Researcher: The target is a glyoxalase-like domain protein from Clostridium. The site spans parts of its helices and the neighbouring strands and loops.

Target sequence: MYNGLGHIAIRVSDMKRALKFYCSGMGLKQKFSLKDAEEKPWIEYLEIVPGSFIELFYDNKNQIPQKLDPDRLSYLHACIETPDIKNCERQLKENGILTDGPIKMQSDKSWQLWVTDPDGNRIEIMEYTKESLQVQK

Starting minibinder, 89 residues: SLEEKLRKALPNFGGKEVRKLLKKLGEEKDPKKRAEIIAEIAQIMYDNGFLENIIKHLKEAIEAAGDDKEVKEIVELLLKEVKKLAAKQ

Backbone model:
């Protein structure tokens, strides 16, 4: 029925700043842009790997970012898998990204590293191990 | 050196551009040019992180600077510039 998750979409307060964070900082590829019916900027598609994206939506209403509340019902974070979390951390820091904390082992036996974008959207970066529950049968 | 002290005080802000600017800051004597370099560093910090986390780390750096007045002043100016950028929303 399904082949996987296609994209996660977030709205950003400042597209130039978001593109610096996600592209220059995290290494995602700005693949293409969409305009709305009035030919105004609408969505930036950032490729993680072929066919997998983070969509950045423009904010046309000058909204204030929501305060983070990890106990709020609904969406919490997106996760991006990496084959080498230590190398990923090194590149993120070299590119100027402020990580939320150190690499840690999570209870499902996968490595995790957290970053938070300028609008407060949380991104988990994860590396599987042989023992990771997510990849075992 | 001032560059080395600032890098120790700001361990989570180790990007290549920030390191170049910290070196440039350590070599610059003109107060107006030093302020411009500090503002440029603050802009990079602001663009690459969540404001609450940036402020937390800068406050930790102020405490870690202890009696080093020059390092403390620079980190306080970085904090001021980051807050100024946030207020322009």
């Amino acid at each position: 029925m399904y082949n996987g998750l296609g994209h996660i979409a977030i709205r950003v307060s400042d597209m130039k700043r978001a593109l610096k964070f996600y592209c220059s900082g995290m290494g995602l590829k700005q693949k293409f842009s969409l305009k709305d019916a009035e030919e105004k900027p609408w969505i930036e598609y950032l490729e993680i790997v072929p066919g997998s994206f983070i969509e950045l939506f423009y904010d046309n209403k000058n909204q204030i970012p929501q305060k983070l509340d990890p106990d709020r019902l609904s969406y919490l974070h997106a996760c991006i898998e990496t084959p080498d979390i230590k190398n990923c951390e090194r590149q993120l820091k070299e590119n100027g990204i402020l990580t939320d904390g150190p690499i840690k082992m999570q209870s499902d036996k996968s490595w995790q590293l957290w970053v938070t974008d300028p609008d407060g959207n949380r991104i988990e970066i994860m590396e599987y191990t042989k023992e990771s529950l997510q990849v075992q049968k | 050196s001032l560059e080395e002290k600032l890098r120790k005080a700001l361990p989570n802000f180790g990007g290549k551009e920030v390191r170049k600017l910290l070196k440039k800051l350590g070599e610059e004597k003109d107060p107006k040019k030093r302020a411009e370099i500090i503002a440029e560093i603050a802009q990079i910090m602001y663009d690459n992180g969540f404001l609450e986390n940036i402020i937390k780390h800068l406050k930790e750096a102020i405490e870690a600077a202890g009696d080093d007045k020059e390092v403390k002043e620079i980190v306080e100016l970085l904090l001021k510039e980051v807050k100024k950028l946030a207020a322009k929303q």

Modeller: Structures and outcomes here are computed, not measured: each binding change reflects how a structure prediction model rates that mutant's interface.

Researcher: In a binder loop, G49 grazes target T116, D117 and P118, while F50 rests against target L68, T116, D119 and G120. What do G49S and F50P do?

Modeller: The mutant scores below the starting design, which remains the incumbent, our best so far. No reliable pose emerges. Losing the ring or constraining the backbone could be responsible.

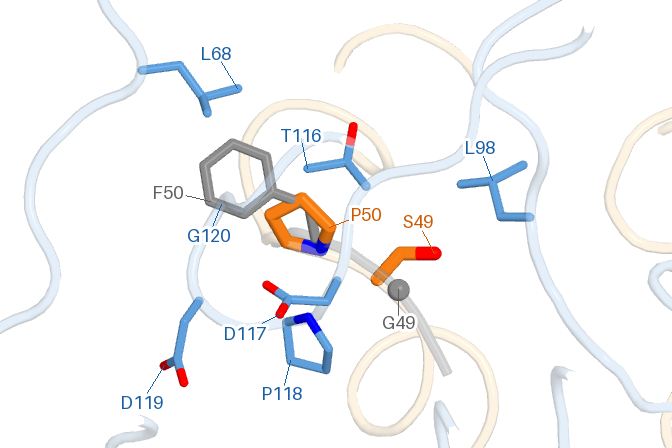
Binder F50P and G49S near target L68, L98 and T116 to G120, with old side chains gray, new ones orange and target residues blue. Throughout, dashed lines are the polar contacts of just the one model drawn; the text goes by what most predictions agree on, which may be fewer bonds.

Researcher: What about F50L with K16T? Binder K16 lies against target E94, and their backbones hydrogen-bond.

Modeller: Predicted affinity is lower, and the binder's placement is uncertain. Leucine may fill the ring's space poorly, but K16T could also contribute.

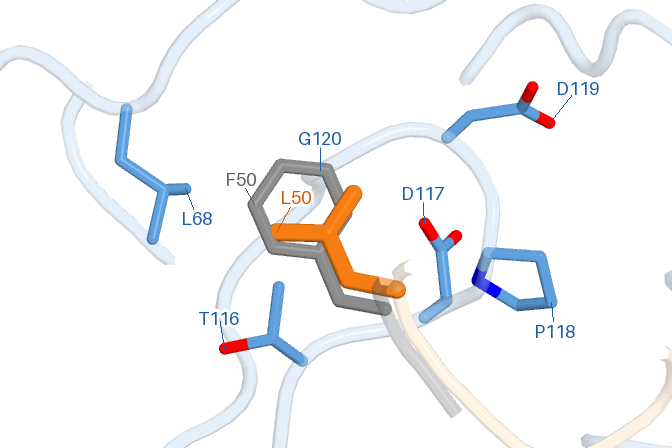
Binder F50L beside target L68 and T116 to G120.

Researcher: Binder H57, in helix 4, leans on target L98. Suppose H57E accompanies F50K?

Modeller: The score is about level, so the incumbent stays. The pose shifts: K50 meets target D100, near the like-charged R122, and E57 only skims L98. Binder E17 gains a salt bridge to target K20, while binder D47 switches its bridge from K20 to R17. This rearrangement may offset the missing ring.

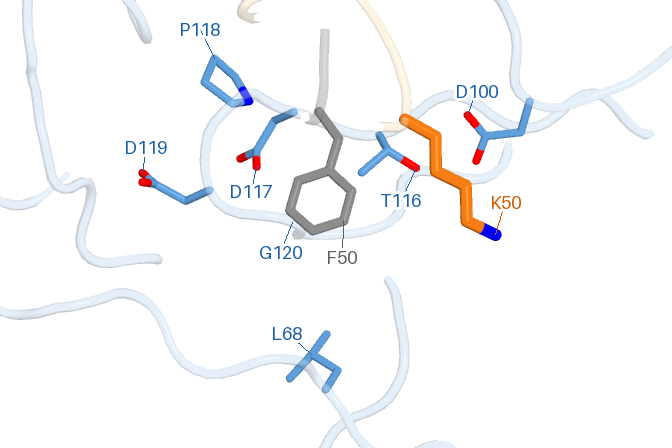
Binder F50K with target L68, D100 and T116 to G120.

Researcher: Binder F13 touches target L98, and N48, in binder helix 3, touches target G96. How do F13Y and N48M fare?

Modeller: The modelled interaction gets far stronger, making this the incumbent. Y13 keeps the L98 contact, and M48 reaches target K20 and F21 as well as G96. New hydrogen bonds join binder N12 and G14 to the target backbone at K93 and G96, and binder Y46's backbone to target R17. Flexible, nonpolar methionine plausibly suits F21 and lysine's hydrocarbon stem, though either change could drive the gain.

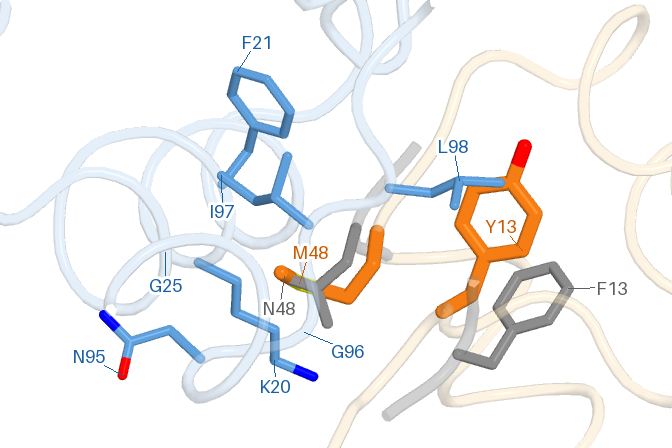
Binder N48M and F13Y among target K20, F21, G96 and L98.

Researcher: Next are Y46D and N53A. Binder Y46 lies against target R17 and hydrogen-bonds to it; N53 brushes target D100 and T116.

Modeller: Predicted affinity is far lower, with no dependable pose. Aspartate complements arginine's charge, but probably cannot replace tyrosine's reach and broad surface. The effect of N53A isn't separable.

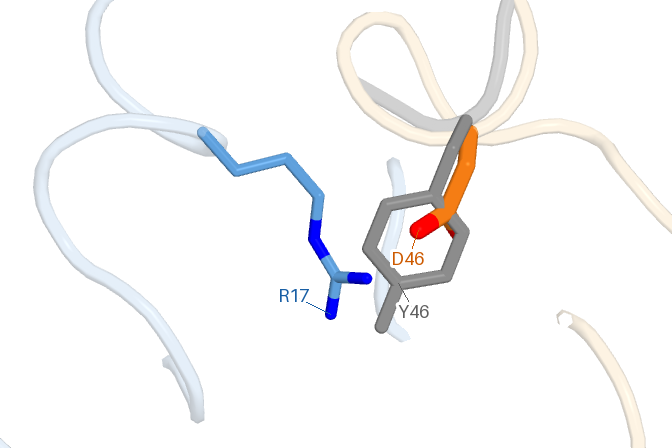
Binder Y46D beside target R17.

Researcher: Binder R19 and D47 form salt bridges with target E94 and R17, respectively. What follows from R19A with D47K?

Modeller: They are predicted to destabilize the complex. A19 has no lasting contact, K47 sits against positive target R17 and K20, and binder M48 leaves target F21. Lost charge pairing and added repulsion are likely causes.

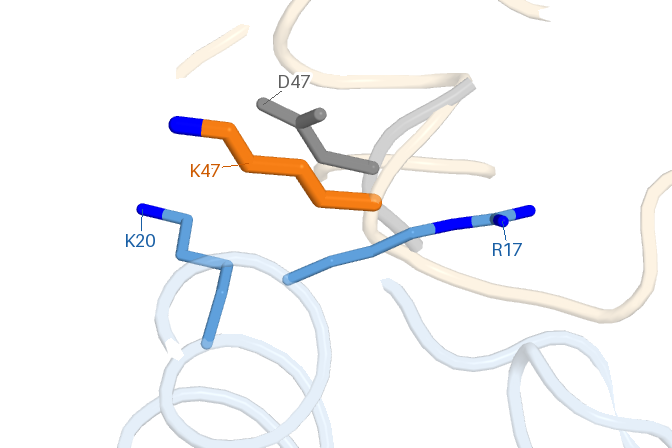
Binder D47K beside target R17 and K20.

Researcher: Back at the binder loop facing target T116 to G120, what about G49S with F50A?

Modeller: That scores below the incumbent. S49 meets target L98, but A50 retains only T116. Binder N12 and G14 lose their hydrogen bonds, although others appear elsewhere. Alanine seems too small to cover this patch.

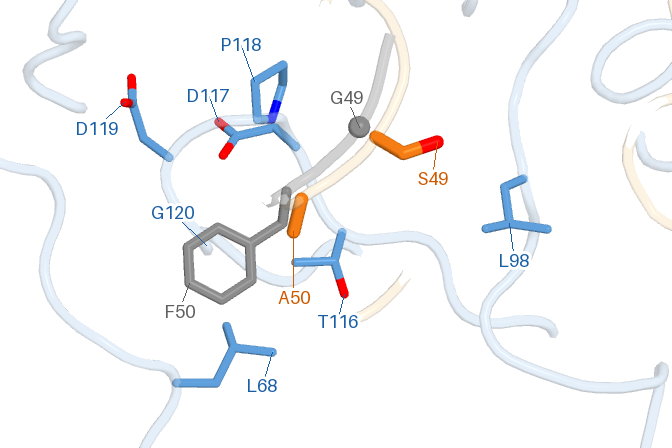
Binder F50A and G49S near target L68, L98 and T116 to G120.

Researcher: Binder Y13 rests on target L98, and G15 skirts target K93, E94 and G96. And if they change to Y13R and G15N?

Modeller: The modelled interaction gets much weaker. R13 finds no steady partner. N15 hydrogen-bonds to the target backbone at E94 and N95, but the binder's N12 and G14 bonds disappear, as does M48's contact with target F21. Losing aromatic packing or glycine's backbone freedom may outweigh the new bonds.

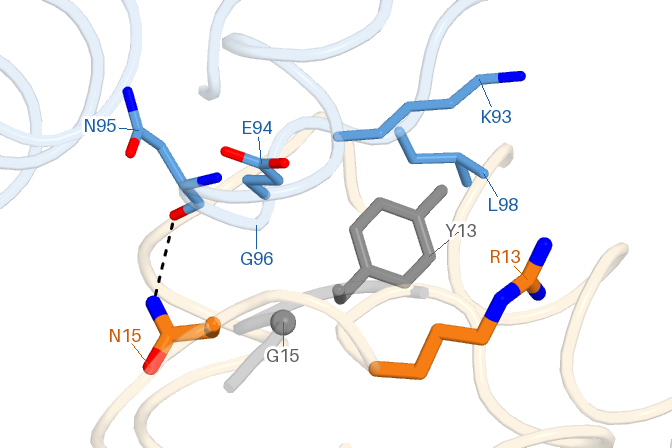
Binder G15N and Y13R near target K93 to G96 and L98.

Researcher: L51, in binder helix 4, has no consistent target contact. What does L51P do?

Modeller: Predicted affinity is higher, and P51 joins the incumbent. It only grazes target R17 and P118, so contacts don't explain the gain. Proline might steady the backbone where the loop enters the helix.

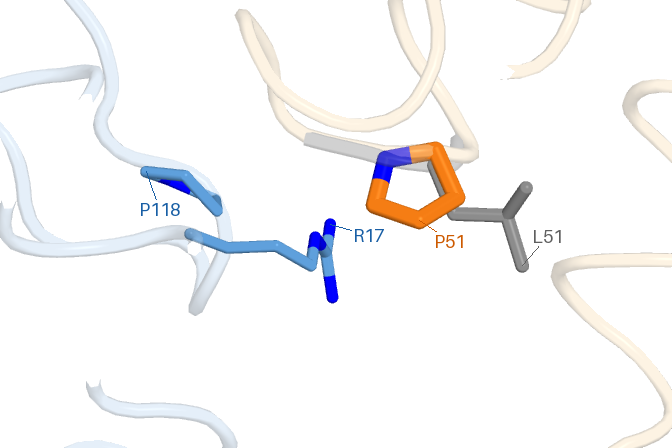
Binder L51P near target R17 and P118.

Researcher: How about K32E with H57K? K32, in binder helix 3, lacks a steady target partner, while H57 touches target L98.

Modeller: The score hardly moves, and neither is kept. E32 remains unengaged and K57 still meets L98, perhaps through its hydrocarbon stem.

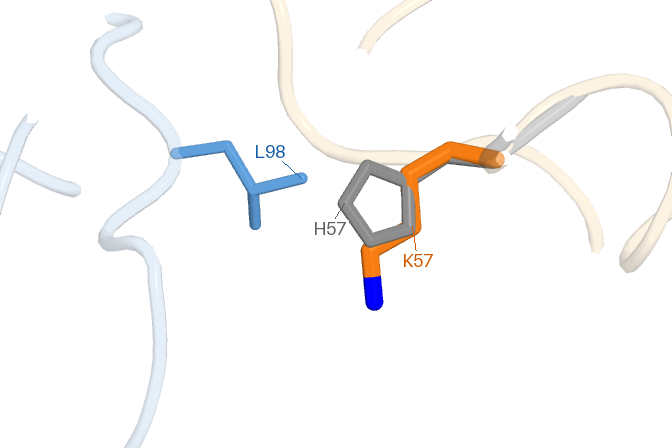
Binder H57K beside target L98.

Researcher: Binder M48 now nestles against target K20 and F21. What happens with M48L?

Modeller: This change is predicted to destabilize the complex. L48 touches target K20 and G96 but misses F21, and the binder's N12 and G14 hydrogen bonds go. Methionine's longer, unbranched chain apparently fits better.

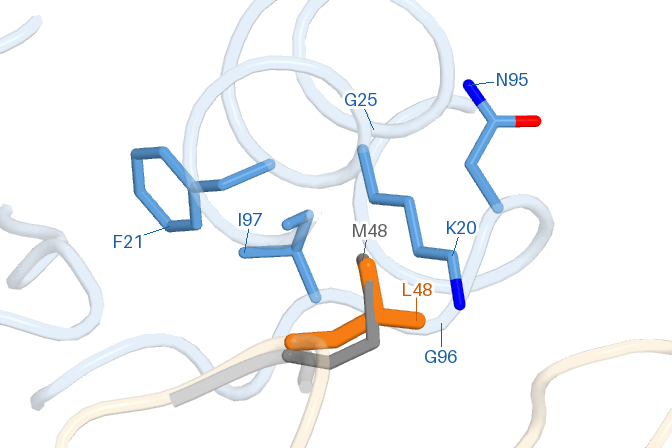
Binder M48L among target K20, F21, G25 and G96.

Researcher: Consider G15E with F50S. Binder G15 still skirts target K93, E94 and G96, and F50 covers target T116, D119 and G120.

Modeller: The mutant scores far below the incumbent. E15 meets target N95 and G96, while S50 holds only target T116, adding a backbone hydrogen bond. The binder's N12 and G14 bonds vanish, and M48 leaves target F21. Both removing the ring and replacing glycine may cost something.

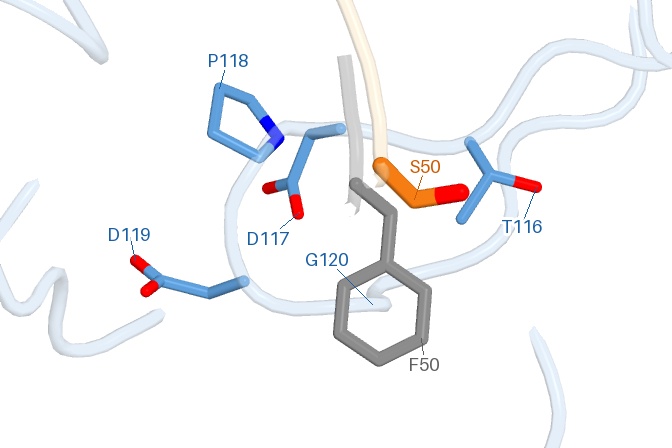
Binder F50S beside target T116 to G120.

Researcher: And E17W with G49L? E17, in binder helix 2, makes no sustained target contact; G49 lightly touches target R17 and T116 to P118.

Modeller: Predicted affinity is much lower. W17 stays unengaged. L49 contacts target I97 and L98, and its backbone bonds to target R17. Despite other gains, binder N12, G14 and Y46 lose hydrogen bonds, suggesting that bulk at 49 disturbs the fit, though W17 may matter too.

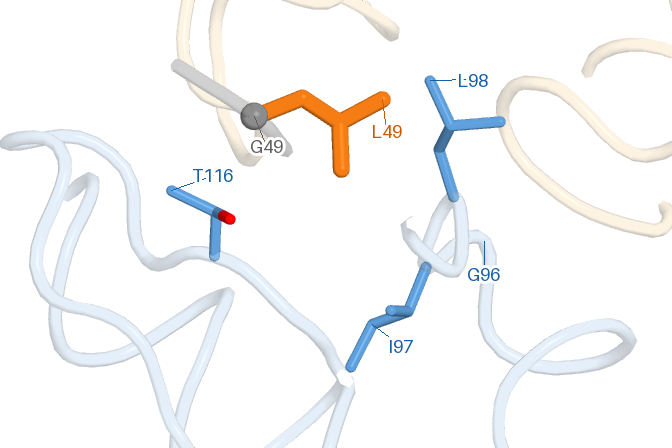
Binder G49L near target G96, I97, L98 and T116.

Researcher: What does H57K do alone, where histidine meets target L98?

Modeller: Predicted affinity is essentially unchanged, so H57 stays. Lysine preserves the contact, suggesting that a ring is optional here.

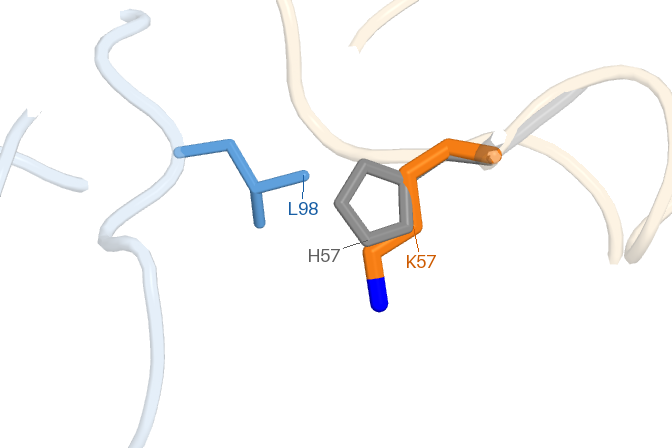
Binder H57K next to target L98.

Researcher: Binder P11, in a loop, brushes target L98, and F50 still covers target T116, D119 and G120. What about P11K with F50Y?

Modeller: The pair is predicted to stabilize the complex, and both enter the incumbent. K11 has no steady contact, while Y50 keeps those partners and regains target L68. Binder K16 and R19 renew their backbone bond and salt bridge to target E94, and binder G49's backbone bonds to target R17. The binder's N12 and G14 bonds are lost, so they appear dispensable. Tyrosine may cover the patch more fully, or removing proline may let the other loop settle.

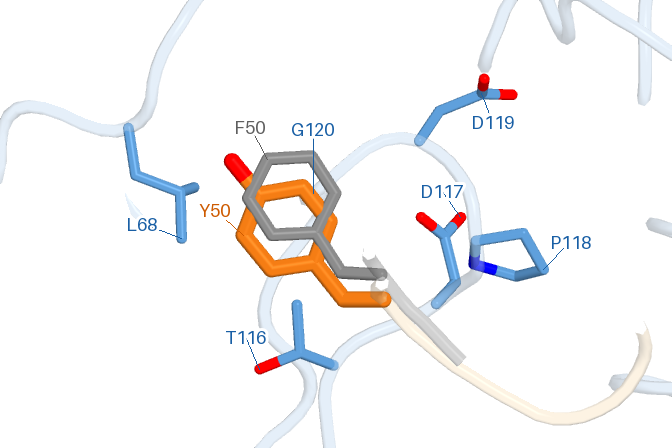
Binder F50Y beside target L68 and T116 to G120.

Researcher: E52, in binder helix 4, just reaches target K67. How does E52D compare?

Modeller: It scores about the same and isn't kept. D52 forms a salt bridge with K67, but competition from water may leave little net benefit.

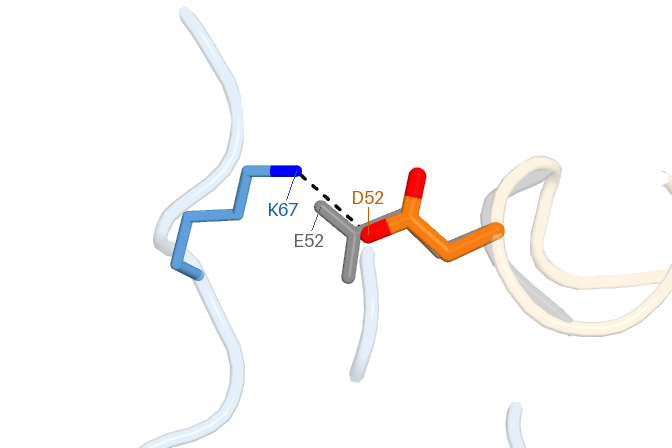
Binder E52D beside target K67.

Researcher: Which design is best overall?

Modeller: The one carrying P11K, F13Y, N48M, F50Y and L51P. It scores far above the start, with a confidently predicted interface.

Final sequence: SLEEKLRKALKNYGGKEVRKLLKKLGEEKDPKKRAEIIAEIAQIMYDMGYPENIIKHLKEAIEAAGDDKEVKEIVELLLKEVKKLAAKQ

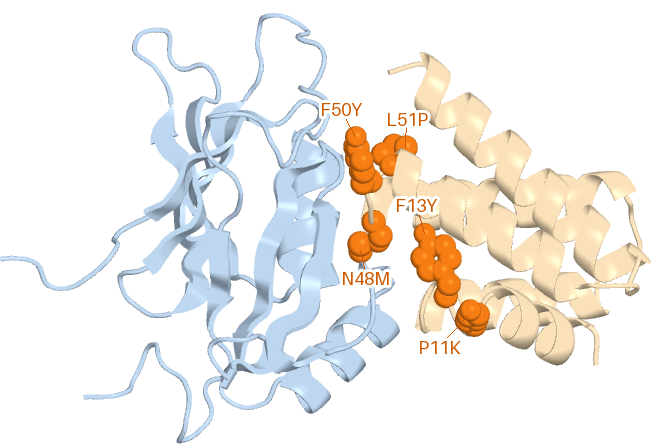
The final complex, with the target pale blue, the binder pale orange and side chains differing from the start as orange spheres.

Researcher: What does this target want from a binder?

Modeller: The predictions favor an interface centred on binder positions 46 to 50. They point to tyrosine at 46 against target R17, an acid at 47 beside target R17 and K20, and methionine over leucine at 48, which ends up against target K20, S24, G25 and G96. Glycine suits 49, and an aromatic ring at 50 covers target L68, T116, D119 and G120, with proline following at 51. Around that core, they favor an aromatic at binder 13 against target L98, and binder K16 and R19 engaging target E94. Binder positions 52 and 57 tolerate aspartate and lysine, respectively.

They discourage positive charge at 47, replacing glycine at 15 or 49, and removing rings at 13, 46 or 50, although a mutant with lysine at 50 holds level in a shifted pose. Most of these preferences are inferred from paired changes; those at 48 and 51 have the direct support of single changes.